# Fitting a helical minibinder to the phenylalanine stripe of a DUF1640 protein

The most distinctive residue of this site is a phenylalanine midway along a helical stripe of other phenylalanines, with charged side chains lining both edges. The target is a DUF1640 domain-containing protein from an Acidimicrobiales bacterium, and the binder is an 83-residue minibinder with two helices.

Target sequence: MKAATAISAYAERFNGIEARFDTFELRFDLLANDMDRRFAEVDRRFDTLSSEMNRRFAEVDRRMDRLETKLDHRFGWQTVMMTALGVLILFGDPIRASLGI

Starting binder: QSHLIENYIKLKSAPSKNQKAREIFRQAKKFIRSLRKTVLKTASDEEELEKGYEIVKKISEEALKNASEIHDKIKESLKSIPF

Computed backbone of the complex, before any changes:
Amino acid sequence: MKAATAISAYAERFNGIEARFDTFELRFDLLANDMDRRFAEVDRRFDTLSSEMNRRFAEVDRRMDRLETKLDHRFGWQTVMMTALGVLILFGDPIRASLGI
Amino acid sequence: QSHLIENYIKLKSAPSKNQKAREIFRQAKKFIRSLRKTVLKTASDEEELEKGYEIVKKISEEALKNASEIHDKIKESLKSIPF
């Protein structure tokens, strides 16, 4: 029969093999953690890009609103001038006539 | 633009591949423990202990080599994630 000392020595050798397996199993767990961090970083960068795009679209909208306001202001002034001119052309004689001059 | 979405979908398969590899490796670990039990229980002398140990050692080294190759391939696939 095998001696207790020999069995113990080989048990320790097997313990060494099993420790290598336990250590390597942790590498898969560490890789999973690395994946979690990398995908979280991608998500953060995507959120930053989305925010930058929203800011740029908001700036374009403000530029378009300012342009529309300037055009409306000038168009309104032109409408007032044309209306005033039209009134003078159409009704200038009656006003002059009612004054007796 | 479809290329970017396709690459992202491929990268999202890496966690599933890593989990599958870990489970297969866990099964290999259980198998090695079973072989240890058999060798320690059935070897009748020190010569049989040595032969059994050497067989389990060779099997273990192959399993660890294969696991390292799989781990490195999965880790390499992560290099295409932008950051």

That central residue is target Phe21, approached by both binder helices. All structures and outcomes here are computed, and none rests on a binding measurement. Each trial makes several changes to the binder and is compared with the incumbent, the best design so far.

## Target Phe21 and the Tyr10 end

Trial 1 makes Lys29→Arg and Pro82→Asn, and the variant is predicted to bind worse. Lys29, in the first helix, lies against target Phe21 and pairs with Asp22 and Glu25. Arginine trades Glu25 for Glu18, while binder Arg36 loses its own salt bridge to Glu18, so the two may compete. In the tail, Asn82 makes no lasting contact. The starting design stays.

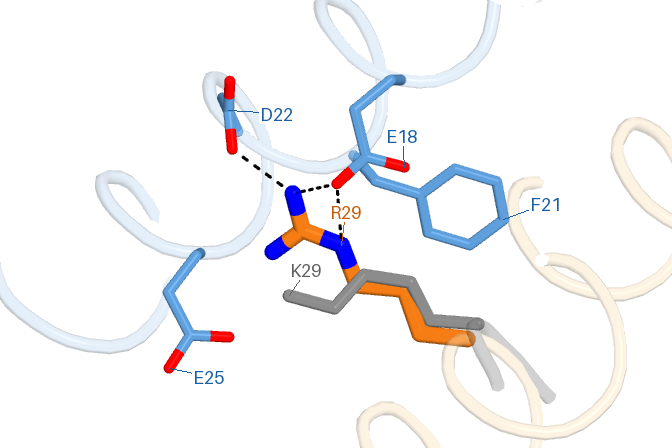
Lys29→Arg near target Glu18, Phe21, Asp22 and Glu25, with the old side chain gray, the new one orange and target residues blue. These views use one predicted model apiece and draw its polar contacts as dashes; the description keeps to bonds found in a majority of the models.

Trial 2 pairs Leu49→Tyr with Ala63→Asn, both in the second helix, and predicted affinity is essentially unchanged. Tyrosine keeps leucine's contacts with target Ala6 and Tyr10 and adds Ile7, while Asn63 still meets Phe21. There seems to be room for a ring at this end, but neither change is kept.

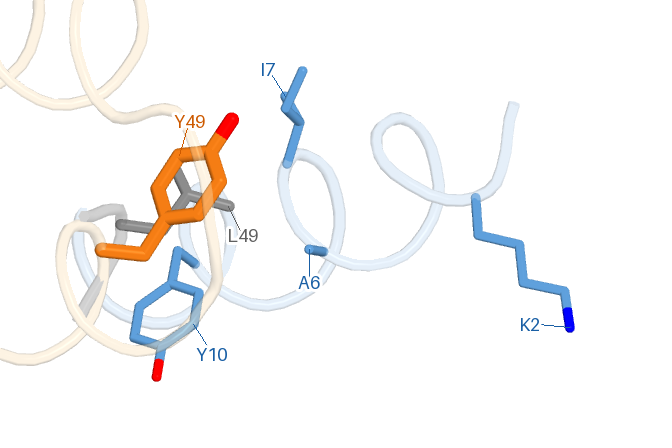
Leu49→Tyr beside target Ala6, Ile7 and Tyr10.

## Around target Phe28 and Phe14

With Asn18→Tyr and Ala21→Val, trial 3 is expected to give a weaker binder. Tyr18 retains the hydrogen bond to the backbone of target Phe28 and extends its packing to Phe28 and Ala32. Val21 touches Phe28, as alanine does. The pose shifts, however, suggesting that the extra bulk does not fit the original arrangement.

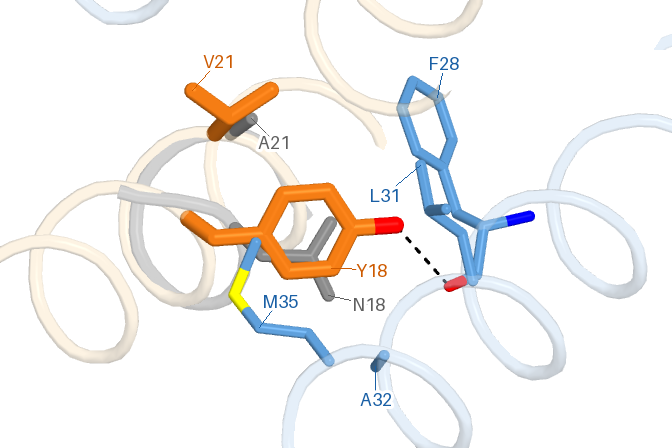
Asn18→Tyr and Ala21→Val near target Phe28, Leu31, Ala32 and Met35, with the old binder laid onto the new pose.

Trial 4 combines Ala21→Val, Glu46→Val and Leu49→Glu, and ranks far worse. No reliable binding pose emerges, so only the old contacts offer clues. Glu46 hardly reaches the target, but Leu49 covers target Ala6 and Tyr10, where a carboxylate would plausibly be costly to bury. Val21 may contribute too.

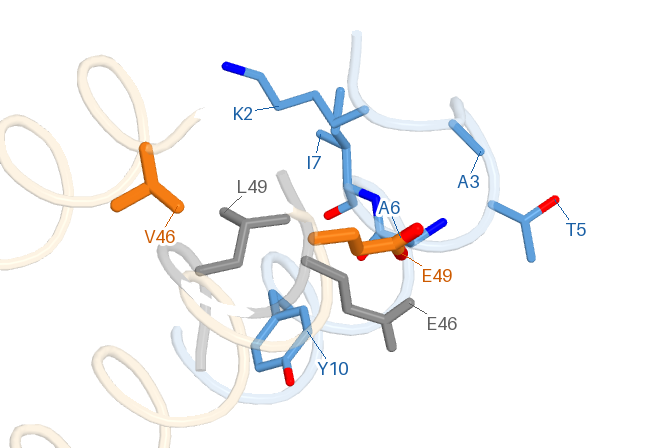
Leu49→Glu and Glu46→Val near target Ala6, Ile7 and Tyr10, with the variant laid onto the earlier pose.

In trial 5, Ala21→Met, Phe25→Tyr and Leu64→Asp are predicted to destabilize the complex greatly. Again the binder cannot be placed with confidence. In the incumbent, all three positions face the target's rings: Ala21 meets Phe28, Phe25 spans Phe21, Phe24 and Phe28, and Leu64 covers Phe21 and Phe24. Added bulk, a hydroxyl and a charge could each disturb this greasy center.

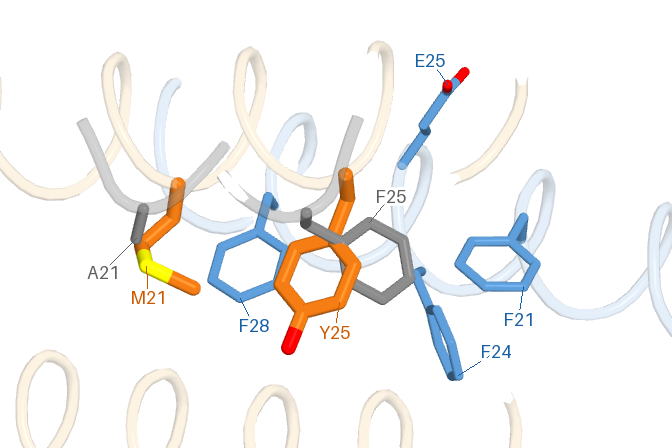
Phe25→Tyr and Ala21→Met at target Phe21, Phe24, Glu25 and Phe28.

Trial 6 brings Leu49→Asn, Tyr53→Arg and Leu64→Lys, and predicted affinity decreases sharply. This variant also lacks a dependable pose. Tyr53 normally rests on target Tyr10, Arg13, Phe14 and Ile17, so arginine would replace an aromatic lid with a charge beside another positive charge. With both leucines gone too, the second helix probably loses much of its hydrophobic face.

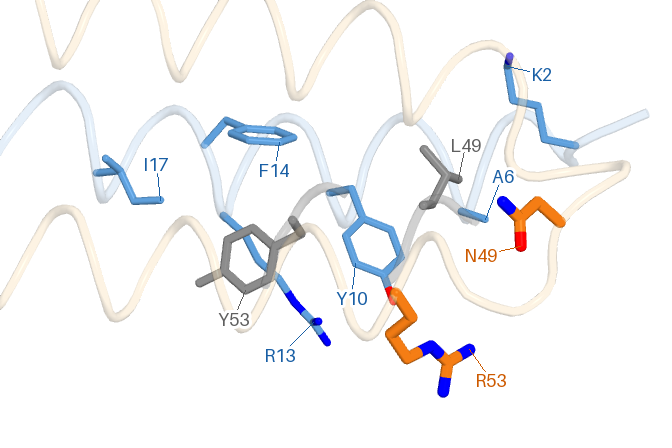
Tyr53→Arg and Leu49→Asn near target Tyr10, Arg13, Phe14 and Ile17, with the variant laid onto the earlier pose.

Trial 7, Phe25→Leu with Phe83→Tyr, ranks about level with the incumbent. Leu25 reaches the same target residues as the ring it replaces, so aromaticity looks optional here. At the binder's C-terminus, Tyr83 only grazes target Arg38 and Arg45, giving up the old packing and backbone hydrogen bond. Neither change is adopted.

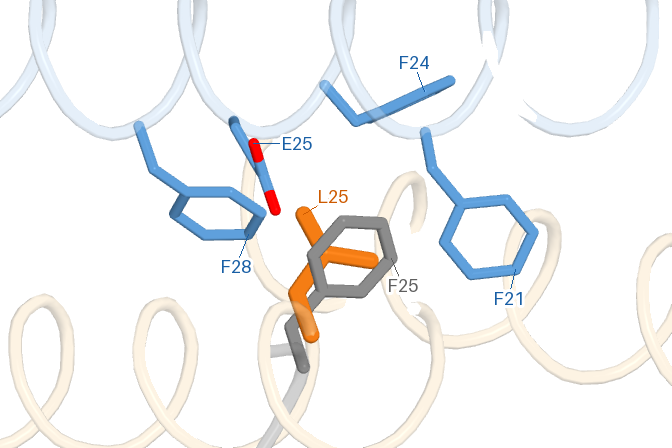
Phe25→Leu among target Phe21, Phe24, Glu25 and Phe28.

Trial 8 makes Ala21→Leu and Arg36→Lys, and is predicted to bind worse. Leu21 still touches target Phe28, and Lys36 reproduces arginine's packing on Phe14, hydrogen bond to Asn15 and salt bridge to Glu18. Binder Lys12 leaves target Phe39, as in trial 3, but the contacts offer no clear explanation. The starting design remains the incumbent.

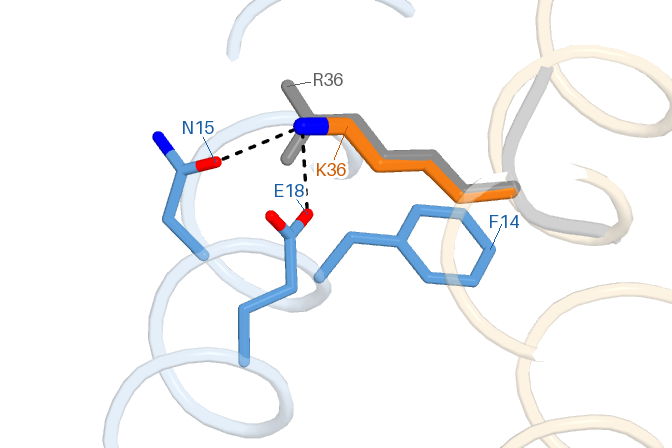
Arg36→Lys beside target Phe14, Asn15 and Glu18, with the old binder laid onto the new pose.

## From target Val42 back to the center

For trial 9 the changes are Pro15→Phe and Phe83→Leu, and predicted affinity increases. Phe15 takes over proline's contacts with target Met35 and Phe39, presumably offering more hydrophobic surface and a more regular first helix. Leu83 settles on target Val42 instead of Arg38, and binder Leu4 now reaches Val42, Arg45 and Phe46. Either change could be responsible, and both pass into the new incumbent.

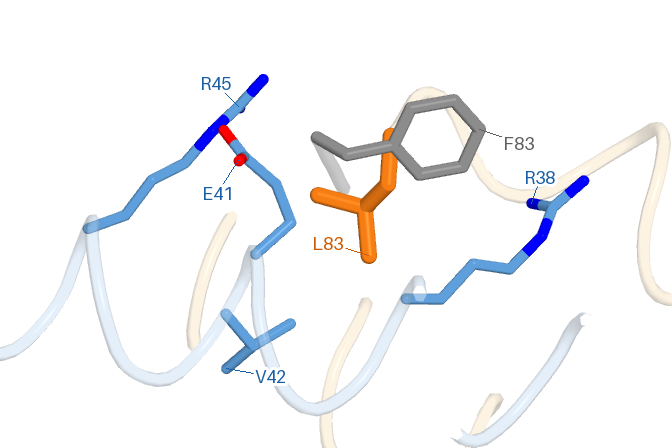
Phe83→Leu near target Arg38, Glu41, Val42 and Arg45.

Trial 10 introduces Tyr8→Ala and Ser60→Ala, and is expected to yield a stronger binder. Ala8 keeps target Val42 but no longer reaches Phe39. Ala60 meets Phe21 without serine's hydroxyl, which may suit that nonpolar surface, and alanine also favors helices. Nearby, binder Lys57 gains target Ile17, and binder Glu61 pairs with Arg20. Both alanines are carried forward.

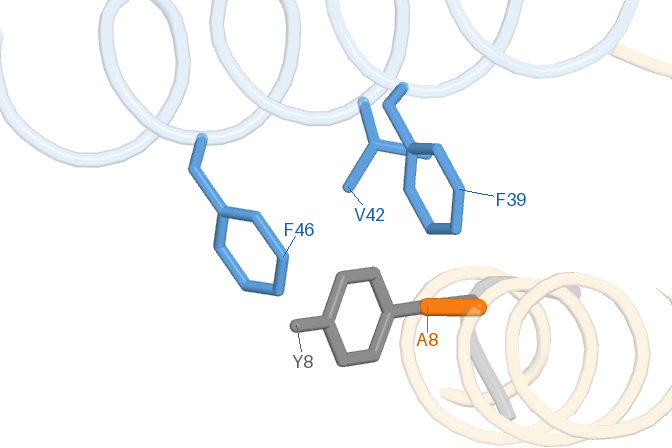
Tyr8→Ala near target Phe39, Val42 and Phe46.

Trial 11 combines Arg22→Leu, Phe25→Leu and Ala28→Asn, which together are predicted to stabilize the complex. Leu22 gives up a salt bridge to target Asp29 and lies against Glu25 and Phe28. Leu25 preserves the ring's contacts, and Asn28, like alanine, only brushes target Phe21. Since Leu25 was part of a neutral pair in trial 7, the gain may depend on its new neighbors. This variant becomes the incumbent.

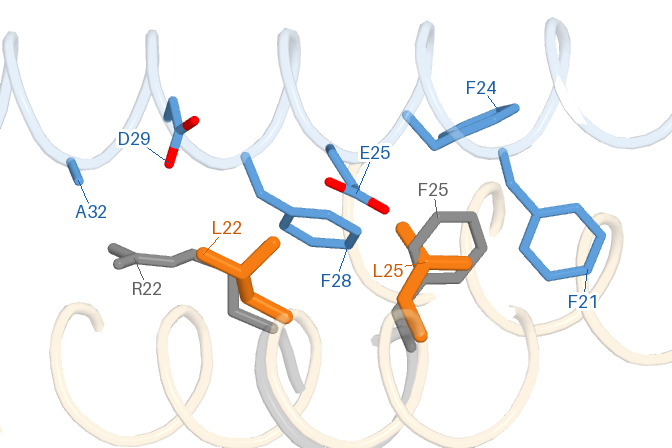
Phe25→Leu and Arg22→Leu beside target Phe21, Phe24, Glu25, Phe28 and Asp29.

## Along target Phe14, Ile17 and Phe21

With Ala43→Glu and Tyr53→Glu, trial 12 ranks worse. Glu53 holds only target Tyr10, abandoning Arg13, Phe14 and Ile17, and forms no salt bridge with Arg13. In the connecting loop, Glu43 loses the backbone hydrogen bond to target Lys2. Binder Arg36 also loses its polar contacts, so this whole end appears to loosen.

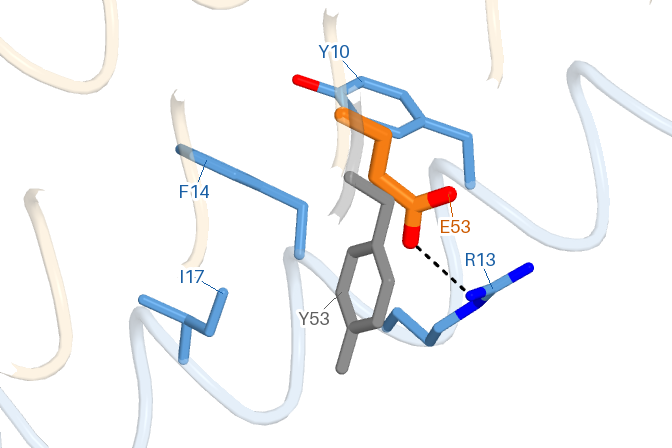
Tyr53→Glu facing target Tyr10, Arg13, Phe14 and Ile17.

Trial 13 tries Leu22→Val and Val39→Ile, with no real difference in predicted binding. The shorter Val22 keeps target Phe28 but drops Glu25, and Ile39 sits on Phe14 as valine does. Both positions seem to tolerate a modest change in aliphatic size. The incumbent stands.

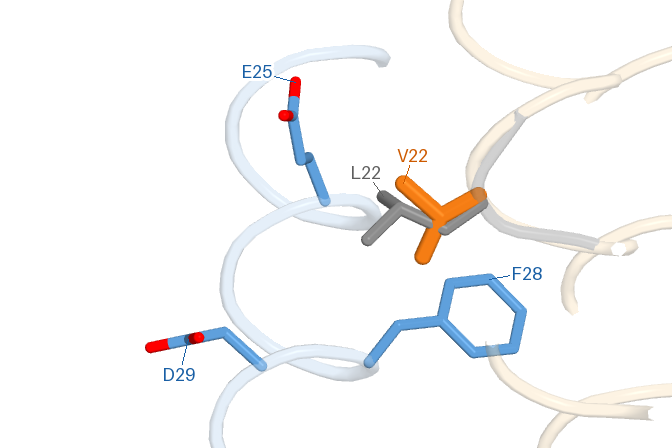
Leu22→Val near target Glu25, Phe28 and Asp29.

Leu25→Phe and Ala60→Gln make up trial 14, which is expected to be a weaker binder. The restored ring touches the same target residues as leucine. Gln60 adds packing and a hydrogen bond to the backbone of target Ile17, but binder Lys57 loses that residue, and binder Asn18 stops packing against target Phe28. Two larger side chains around Phe21 may crowd the center.

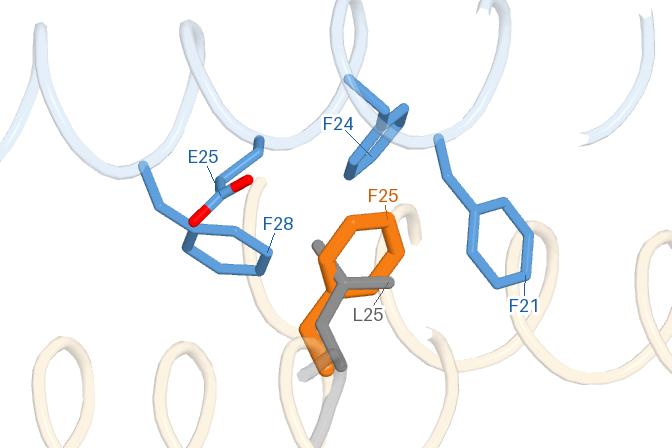
Leu25→Phe among target Phe21, Phe24, Glu25 and Phe28.

## The rim and the target's Arg38 patch

Trial 15 makes Leu4→Met and Ala14→Val, leaving predicted affinity about where it was. Met4 retains target Arg45 but loses Val42 and Phe46, whereas Val14 turns a glancing contact with Met35 into proper packing. Loss and gain may cancel, and neither change is retained.

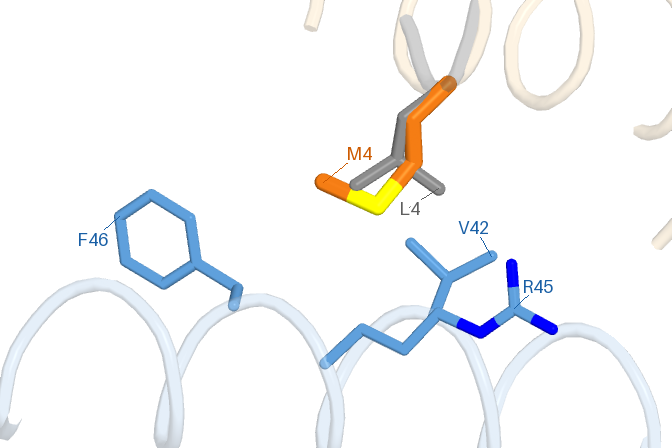
Leu4→Met near target Val42, Arg45 and Phe46.

In trial 16, Ala43→Pro and Ser68→Asp rank about the same as the incumbent. Proline, lacking an amide hydrogen, exchanges the backbone bond to target Lys2 for packing on Ile7. Asp68 still touches Phe24, perhaps far enough out for its charge to stay solvated. Binder Arg36 loses its salt bridge to Glu18, so that pair looks dispensable here. The incumbent is unchanged.

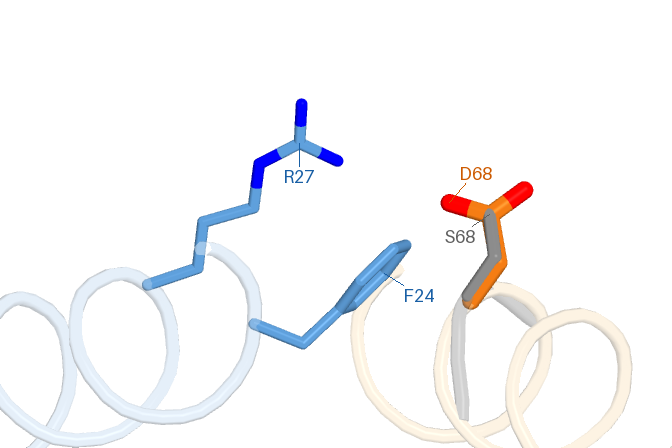
Ser68→Asp beside target Phe24 and Arg27.

Trial 17 combines Arg36→Gln, Ser68→Val and Ile81→Glu, and is predicted to bind worse. Gln36 stays on target Phe14 and hydrogen-bonds to its backbone, but loses Asn15 and Glu18. Val68 keeps Phe24. Glu81 gives up the tail's backbone hydrogen bond at this position to target Arg38, without forming a salt bridge. The cost may be spread across both ends.

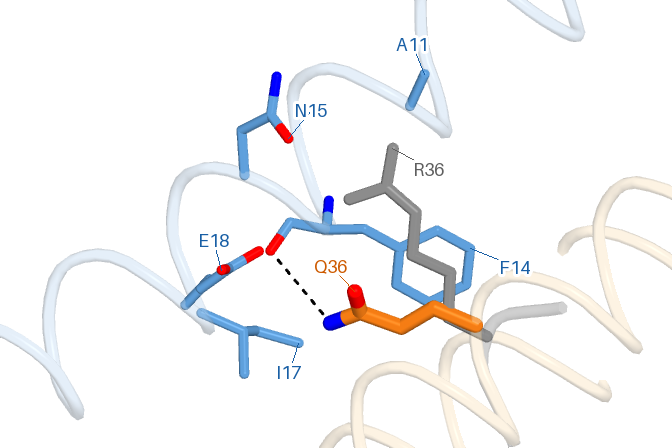
Arg36→Gln near target Phe14, Asn15 and Glu18.

Trial 18 makes Ala67→Ile, Leu78→Asp and Ile81→Gln, and predicted affinity decreases. Ile67 adds target Phe21 to Phe24 and Phe28, though binder Leu25 loses Phe21. Asp78 pairs with target Arg38, but gives up Met35 and sits near the like-charged Asp34. Gln81 scarcely reaches Arg38. The salt bridge is probably a poor exchange for hydrophobic cover.

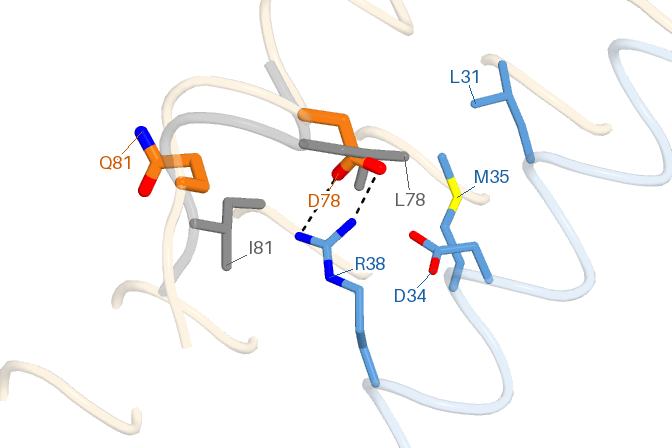
Leu78→Asp and Ile81→Gln near target Leu31, Asp34, Met35 and Arg38.

## The whole interface

The best design comes from trial 11 and carries Tyr8→Ala, Pro15→Phe, Arg22→Leu, Phe25→Leu, Ala28→Asn, Ser60→Ala and Phe83→Leu. It ranks far better than the start, and its interface is predicted with confidence.

Final binder: QSHLIENAIKLKSAFSKNQKALEILRQNKKFIRSLRKTVLKTASDEEELEKGYEIVKKIAEEALKNASEIHDKIKESLKSIPL

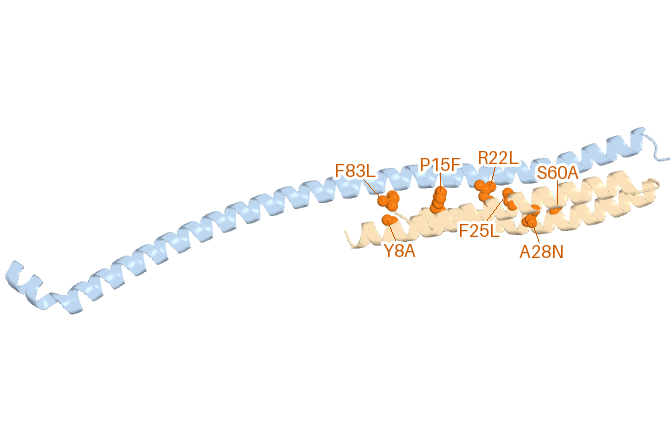
The final complex, with the target pale blue, the binder pale orange and side chains that differ from the start as orange spheres.

The predictions favor continuous hydrophobic cover along the target's stripe, though no trial isolates a single change. Around target Phe21, Phe24 and Phe28, that means aliphatic side chains at binder positions 22, 25 and 64, with small ones at 21 and 60. Every variant enlarging Ala21 ranks worse.

At the target's Tyr10 and Phe14 end, the favored binder has tyrosine at 53, leucine or tyrosine at 49, and valine or isoleucine at 39. At the Met35 to Phe46 end, it has Phe15, a small Ala8, and aliphatic residues at 78, 81 and 83. Binder Lys29 and Arg36 supply positive charge along the target's acidic edge, and no variant replacing either ranks as well.

The predictions argue against charged or small polar residues at binder positions 49, 53, 64 and 78, and against extra bulk at the center. An added hydrogen bond or salt bridge does not by itself make a design rank better, particularly when it costs packing on the stripe.